Designing a nanobody against NusA

The target was transcription elongation factor NusA from Sulfolobales.

Target sequence: MKMKIPLDYVCVRSGLLCNRCQSLIDSGEVFEYEVEIIKILLDLEETQFKELKDSTYHKAYKVDDLLILLVTSGQEMTQQKWIKIARILQEKLNIKVRVLEKTNSIKNSAVQLLSPARVLGVNTVWMPDGSVQYVIRVSRSERRLLPAEAQLLESALTKIHSTPVRIRVE

Starting nanobody, numbered sequentially along the chain: QVQLVESGGGLVQPGGSLRLSCAASGFLVSLFWMTWVRQAPGKGPEWIAVIKDSGRTYRTDSTKGRFTISRDNAKNTLYLQMTSLKPEDTALYYCAKISERSGEIEYRGPGTQVTVSS

Backbone model:
Amino acid sequence: MKMKIPLDYVCVRSGLLCNRCQSLIDSGEVFEYEVEIIKILLDLEETQFKELKDSTYHKAYKVDDLLILLVTSGQEMTQQKWIKIARILQEKLNIKVRVLEKTNSIKNSAVQLLSPARVLGVNTVWMPDGSVQYVIRVSRSERRLLPAEAQLLESALTKIHSTPVRIRVE
Amino acid sequence: QVQLVESGGGLVQPGGSLRLSCAASGFLVSLFWMTWVRQAPGKGPEWIAVIKDSGRTYRTDSTKGRFTISRDNAKNTLYLQMTSLKPEDTALYYCAKISERSGEIEYRGPGTQVTVSS
């Protein structure tokens, strides 16, 4: 069994997208740059990381110079192996890479994304129009441990969860 | 190691066409904003066209729609299609990778010379 991906394997391997896969890119459900990322991951599955076979690749979000991969780990996959994969992607793509386990919890996504900076807490703020904004709290002493500027991490979490997320350094 | 290498320049008569290529290595052109810039002798650099990571393009009004930026992500290559060339288009043309944060050029190629002359 191969790693699960949002495009047809033949399309990714050939770089020639069928009508269905092209439609996914045209609609924005899959970004153009994800084709090469997925191709690299499939190559790694075949050569170095057979453990990827039970995992799922969901999405990659690019925010300036940070690339965030959303995955679901298969039974044999470990955090250490994802770290090695991220380093390989960073060298091949010339961009900082973070791998996150997909979750519906904004706090859990923030804990993973901001590591080793600690998440002190997440506050929910109700807006006058009835919408919700989330505020991630981080210690000022740990600001330099963030993998990117706070504004970029806010944009990433907002995209991942489809709701406004702010980071407050206190 | 990031590298950008332009090609396709040369001598062309007024009214002619050229297609410039920019082969990129060490990064994916589809992940970043890319641009074509031209510089004539004794003049400042002029940004001709930009293609964003989304694939959306922008181009300068000064070329009046005669130049079109594009890319082939499978070949990791950027293009500039130039038509109806005029002597004032004579310049060194180079491609560049742009920082989304600052809007400044991070890397550029050595350029390819385009000369439009009878």

All structures and binding effects described here were predicted by computer, not measured in a laboratory.

1. The first variant carried L31Y/R101A. In the starting template, binder L31 in CDR1 lay against target Y33, K62 and L93, while R101 in CDR3 formed salt bridges with target D64, D65 and E149. Predicted affinity fell. No reliable bound structure emerged, so the effects of enlarging one side chain and trimming the other could not be separated.

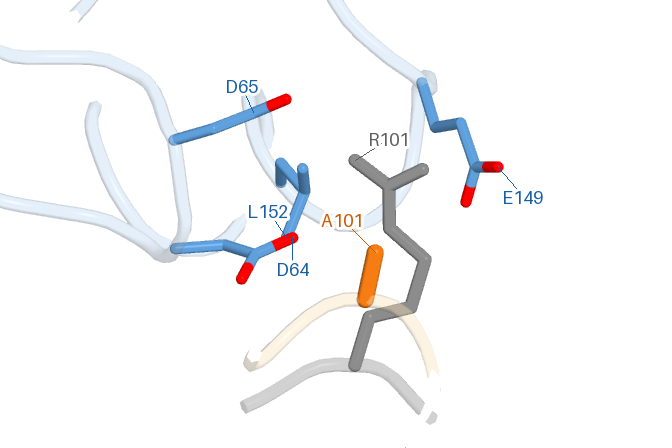
R101A overlaid on the template's pose, with the old side chain gray, the new one orange, and target D64, D65, E149 and L152 blue. In every panel, a dashed line is a polar contact in that particular model; a bond that most other predictions lack is treated as absent in the text.

2. G26Y/L31Y paired the same leucine change with replacement of a CDR1 glycine that only grazed target K92, L93 and N94. The variant was inferior by the score. Its placement was uncertain, and either tyrosine could have been responsible.

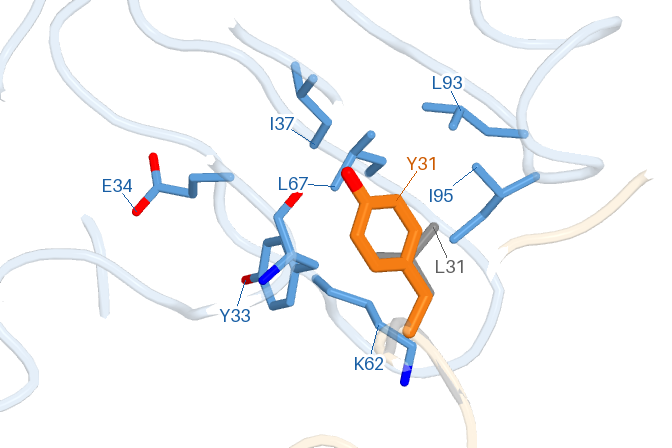
L31Y overlaid on the template's pose, near target Y33, K62, L93 and I95.

3. G26L/L31H replaced the same two binder residues, both near target L93, with leucine and histidine. Predicted affinity was far lower. There was no dependable pose to inspect, although a polar histidine ring would plausibly suit the largely hydrophobic surroundings of L31 poorly.

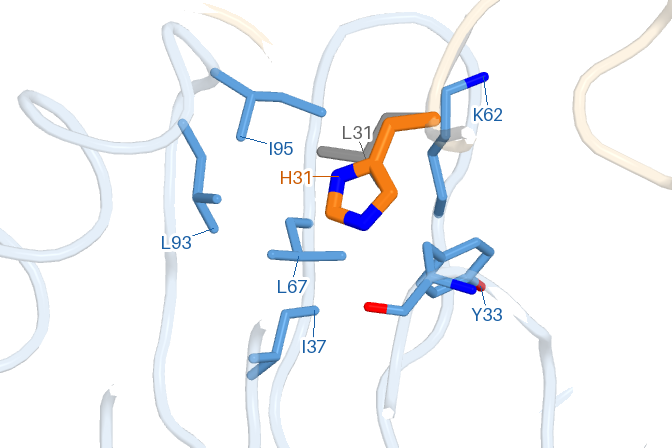
L31H overlaid on the template's pose, near target Y33, K62, L93 and I95.

4. L28V/E100T shortened a CDR1 leucine resting on target E36 and L93, and removed a CDR3 glutamate that paired with target K62 but sat near the like-charged D64. The pair was predicted to be damaging. The new contacts were unresolved; any relief of repulsion may have been outweighed by lost packing or charge pairing.

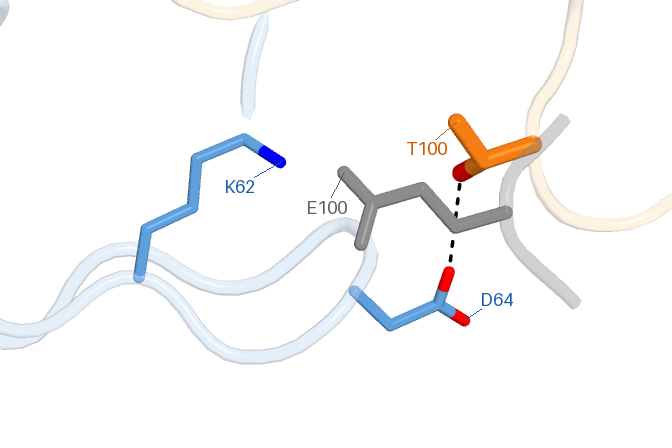
E100T beside target K62 and D64.

5. S54T added a methyl group to a CDR2 serine with no consistent target contact. Predicted affinity rose, and this variant became the template. T54 packed against target F31 and made a backbone-to-backbone hydrogen bond with target E32, suggesting that the branched side chain helped seat the loop. Elsewhere, binder F32 reached target D65 and binder R101 reached target Q151, while binder L31 lost some packing and binder E100 lost its salt bridge to target K62.

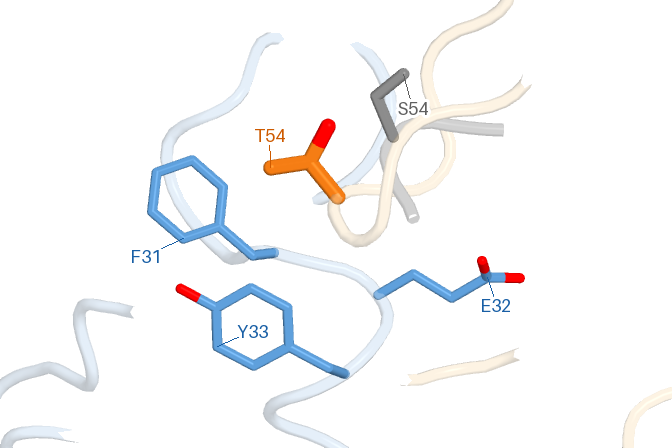
S54T beside target F31, E32 and Y33.

6. T54F/E100N replaced that threonine on target F31 along with the CDR3 glutamate, which now had a salt bridge to target K159 and a backbone hydrogen bond to target D64. Predicted affinity fell sharply. No convincing complex was found. Phenylalanine may have been too large, and neutral asparagine could not preserve the salt bridge, but neither change was tested alone.

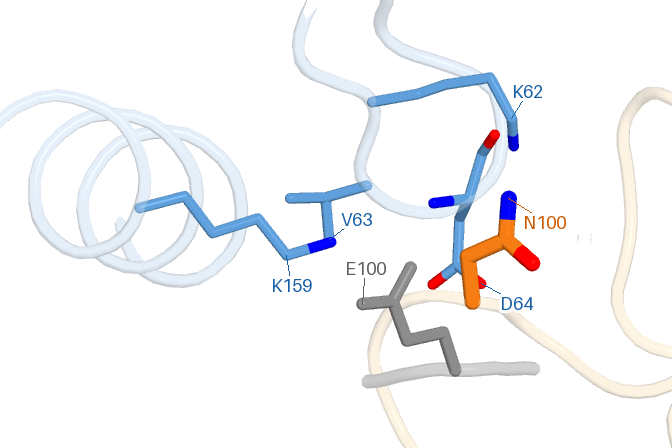
E100N overlaid on the template's pose, near target V63, D64 and K159.

7. F32R/I98V changed a CDR1 phenylalanine lying against target D64, D65 and I95, and a CDR3 isoleucine that scarcely reached D64. This was predicted to be very damaging. The binder could not be placed reliably. Despite the nearby aspartates, arginine may have been a poor substitute for an aromatic ring, though the valine could also have contributed.

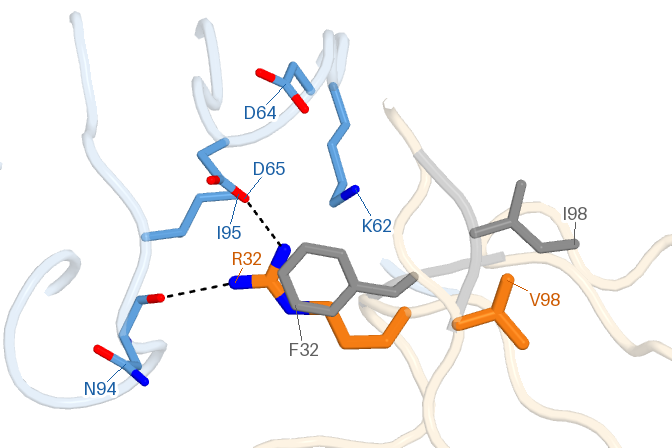
F32R/I98V beside target D64, D65 and I95.

8. L31Y/T54I altered the leucine, now nestled against target L93 and I95, and the threonine touching target F31 and E32. The variant was far inferior by the score. With no trustworthy pose, crowding by the two larger side chains remained only a possible explanation.

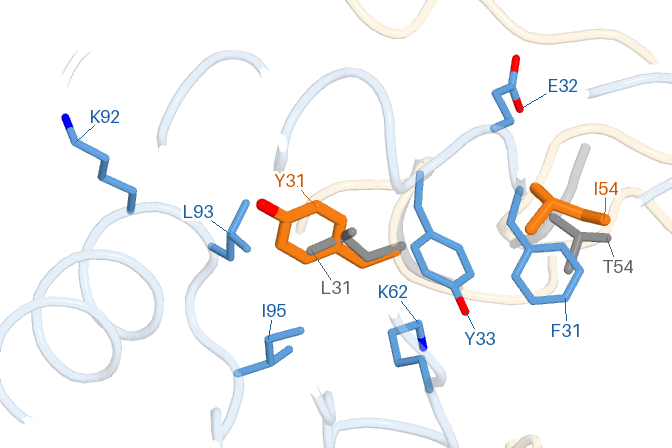
L31Y/T54I overlaid on the template's pose, near target F31, E32, L93 and I95.

9. G55R put a long, positive side chain on a CDR2 glycine that just brushed target E32. Predicted affinity was lower. R55 touched target Q22 and formed a salt bridge with target D26, but binder D53 lost its packing on target Y33 and K62 and its salt bridge to K62, and lay near the like-charged target E32. The new peripheral ion pair apparently did not repay those losses.

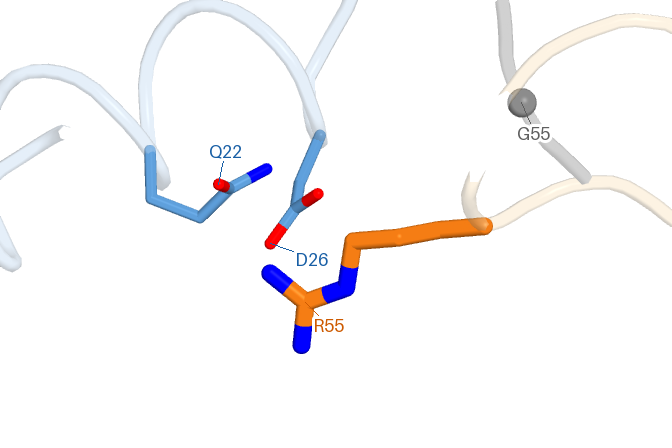
G55R near target Q22 and D26, with the template overlaid on the new pose.

10. R101G removed a binder side chain that paired with target E149, hydrogen-bonded to target Q151 and lay along Q151 and L152. Predicted affinity fell steeply. Although no reliable structure resulted, this single change showed that the position mattered, probably through side-chain contacts or because glycine loosened CDR3.

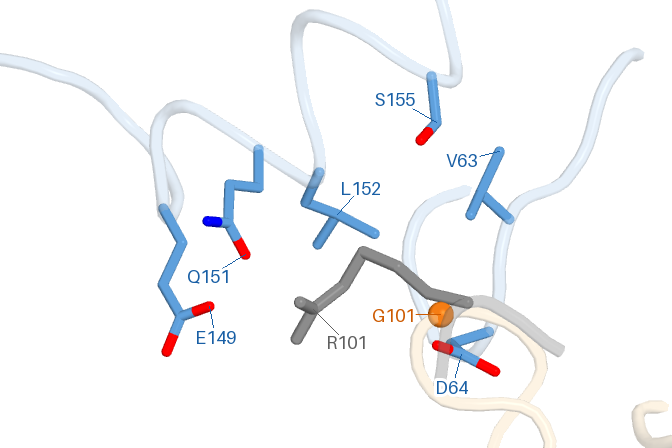
R101G overlaid on the template's pose, near target E149, Q151 and L152.

11. I98P/R101H changed the isoleucine at the edge of target D64 and the arginine spanning target E149, Q151 and L152. The combination was predicted to be severely damaging. Its binding geometry was unclear. Proline may have distorted CDR3, and histidine may have fitted less well than arginine's flexible chain.

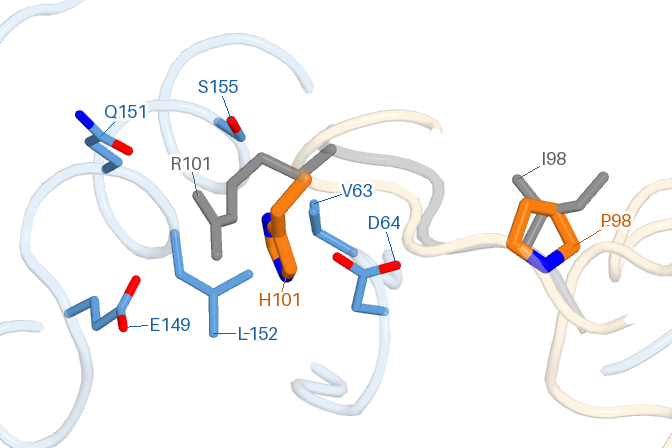
I98P/R101H overlaid on the template's pose, near target D64, E149, Q151 and L152.

12. E100L exchanged the glutamate that paired with target K159, close to the negative D64, for a hydrophobic residue. It proved inferior by the score. L100 settled against target D65 and the pose shifted: binder L31 gained packing on target Y33 and K62 but left L93, and binder F32 left target D65. The glutamate's salt bridge may have helped hold the binder in register despite the nearby repulsion.

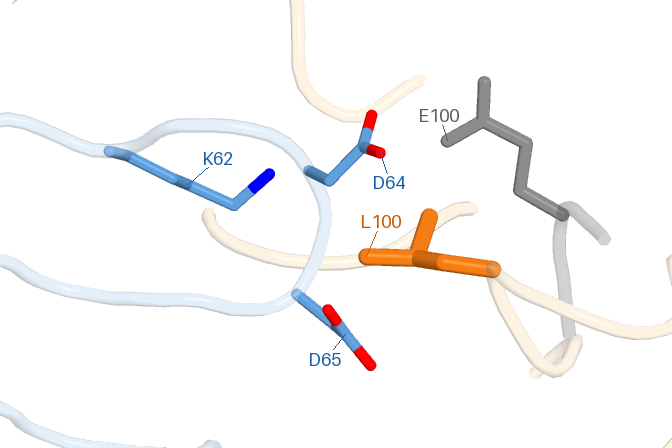
E100L near target K62, D64 and D65, with the template overlaid on the new pose.

13. L31Y alone replaced the leucine that touched target L93 and I95 and made a backbone hydrogen bond to target K62. Predicted affinity was much lower. No credible pose emerged, but tyrosine by itself was enough to cause a loss, probably because its long, rigid ring did not fit. It may also have burdened the earlier variants containing it.

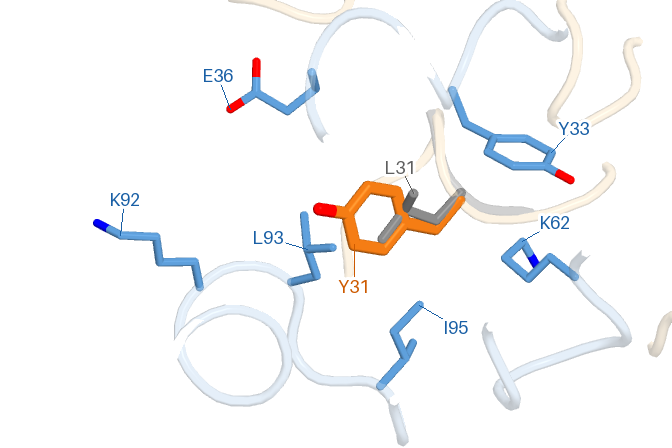
L31Y overlaid on the template's pose, near target Y33, K62, L93 and I95.

14. R56K/R101I changed two binder arginines, one in CDR2 with no lasting target contact and the one engaging target E149, Q151 and L152. The pair was predicted to be advantageous, and both changes entered the template. I101 packed against target V63, Q151 and L152, binder E100 also gained contact with V63, and K56 only skimmed target D26. The salt bridge to E149 was thus dispensable here. Nonpolar packing, which glycine, alanine and histidine would supply less well, was a plausible source of the gain, though R101I was not isolated.

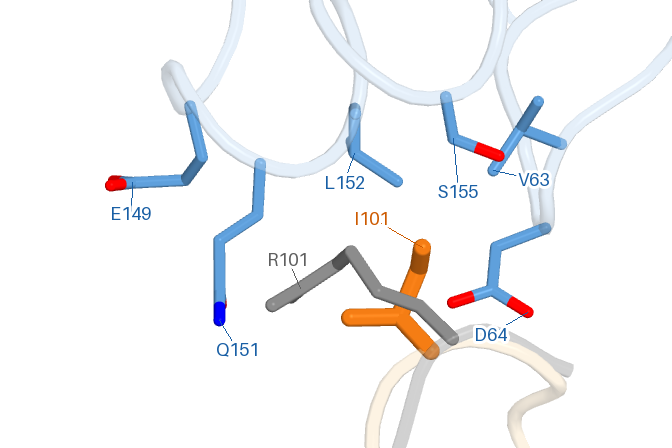
R101I beside target V63, E149, Q151 and L152.

15. F32R/S99N replaced the ring resting on target D64, D65 and I95, and a CDR3 serine hydrogen-bonded to D64. Predicted affinity fell a long way. The complex could not be modelled with confidence. This second loss with F32R suggested a need for the ring, although another change accompanied it both times.

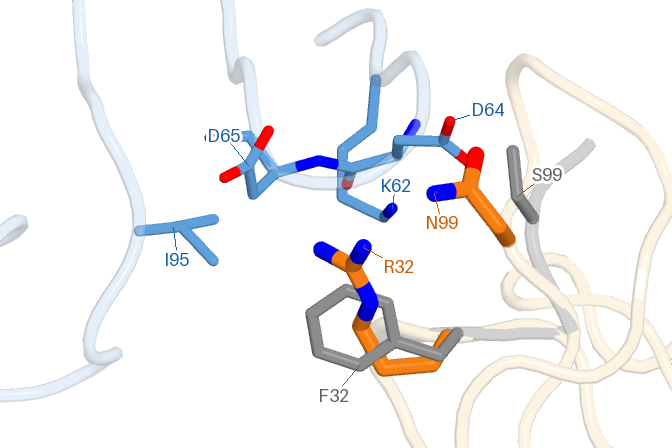
F32R/S99N overlaid on the template's pose, near target D64, D65 and I95.

16. L31I/D53Y reshaped the leucine touching target K62 and L93, and replaced the CDR2 aspartate that lay against target Y33 and paired with K62. By the score, the variant was greatly inferior. Its contacts were uncertain, but tyrosine could not keep the salt bridge, and isoleucine's branching near the backbone may have disturbed the fit.

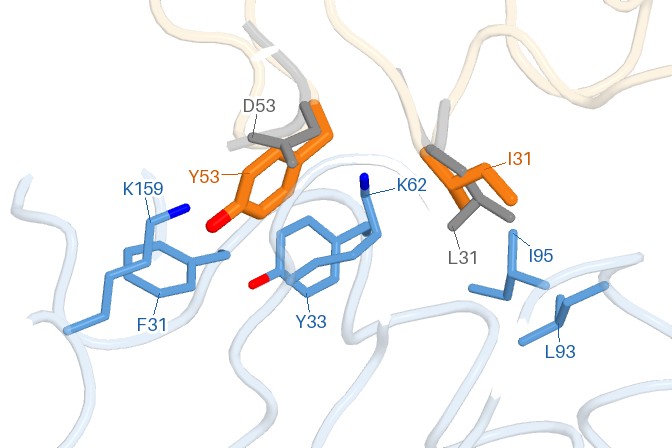
L31I/D53Y overlaid on the template's pose, near target Y33, K62 and L93.

17. G26M/S99R enlarged the glycine just within reach of target N94 and the serine bonded to target D64. Predicted affinity was far lower. R99 formed salt bridges with target D64 and D65, while M26 made only glancing contact with target E91 through N94. The pose shifted, however, and binder L31, D53 and T54 lost their packing on target L93, Y33 and F31, respectively. As with G55R, new ion pairs seemed to come at the expense of established contacts.

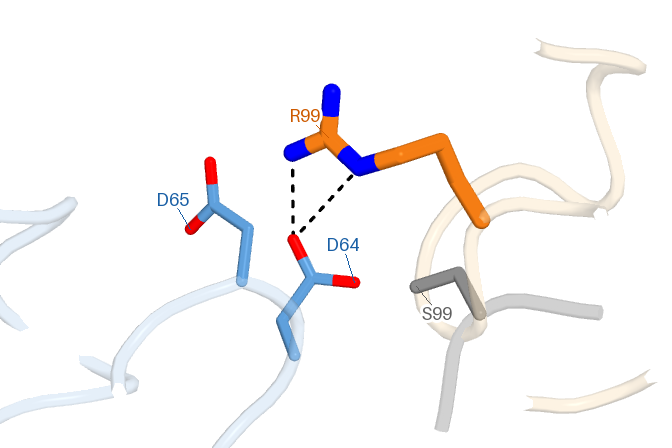
S99R beside target D64 and D65.

18. V29I/S30M changed neighbouring CDR1 residues: a valine with no regular target contact and a serine lightly touching target Y33. Predicted affinity was higher, and both changes were kept. M30 packed against target E36, whereas I29 still made no consistent contact. Methionine's longer reach probably added contact surface, although isoleucine could have helped by supporting the loop.

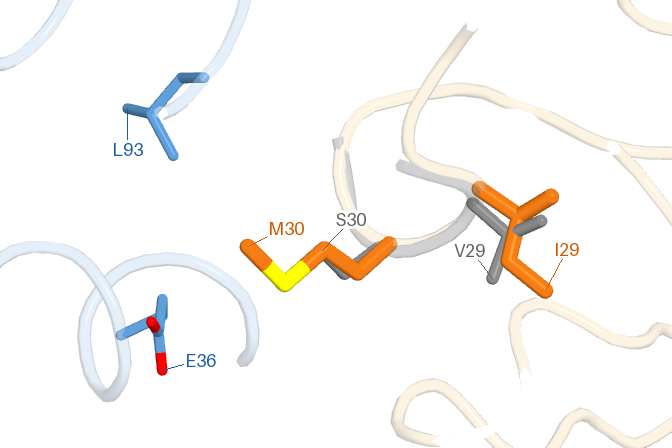
V29I/S30M with target E36 and L93.

The best design overall carried V29I/S30M/S54T/R56K/R101I. Its predicted affinity was far higher than that of the starting nanobody, and its interface was modelled with confidence.

Final sequence: QVQLVESGGGLVQPGGSLRLSCAASGFLIMLFWMTWVRQAPGKGPEWIAVIKDTGKTYRTDSTKGRFTISRDNAKNTLYLQMTSLKPEDTALYYCAKISEISGEIEYRGPGTQVTVSS

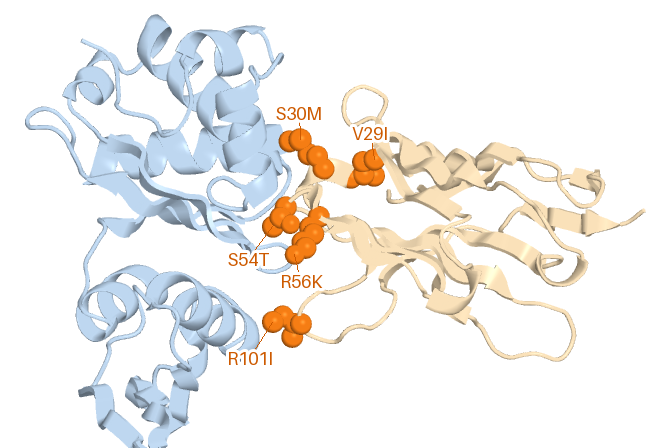
The whole final complex, with NusA pale blue, the nanobody pale orange, and side chains that differ from the start as orange spheres.

The predictions favored a binder that met this charged target surface with well-fitted nonpolar side chains. In CDR1, that meant leucines at 28 and 31 against target L93, methionine at 30 against target E36, and phenylalanine at 32 across target D64, D65 and I95. In CDR3, isoleucine at 101 suited target V63 and Q151, while in CDR2 a compact threonine at 54 suited target F31 and E32.

They also favored keeping the surrounding polar contacts: binder D53 with target K62, binder S99 with target D64, and binder E100 with target K159. The binder's framework R71 paired with target E32 but was never varied. The predictions argued most directly against tyrosine at binder position 31 and glycine at 101, and also against arginine at 55 and leucine at 100. Evidence against arginine at 32 or 99 and larger residues at 53 or 54 came only from paired changes. Extra salt bridges were not favored when existing packing was lost with them.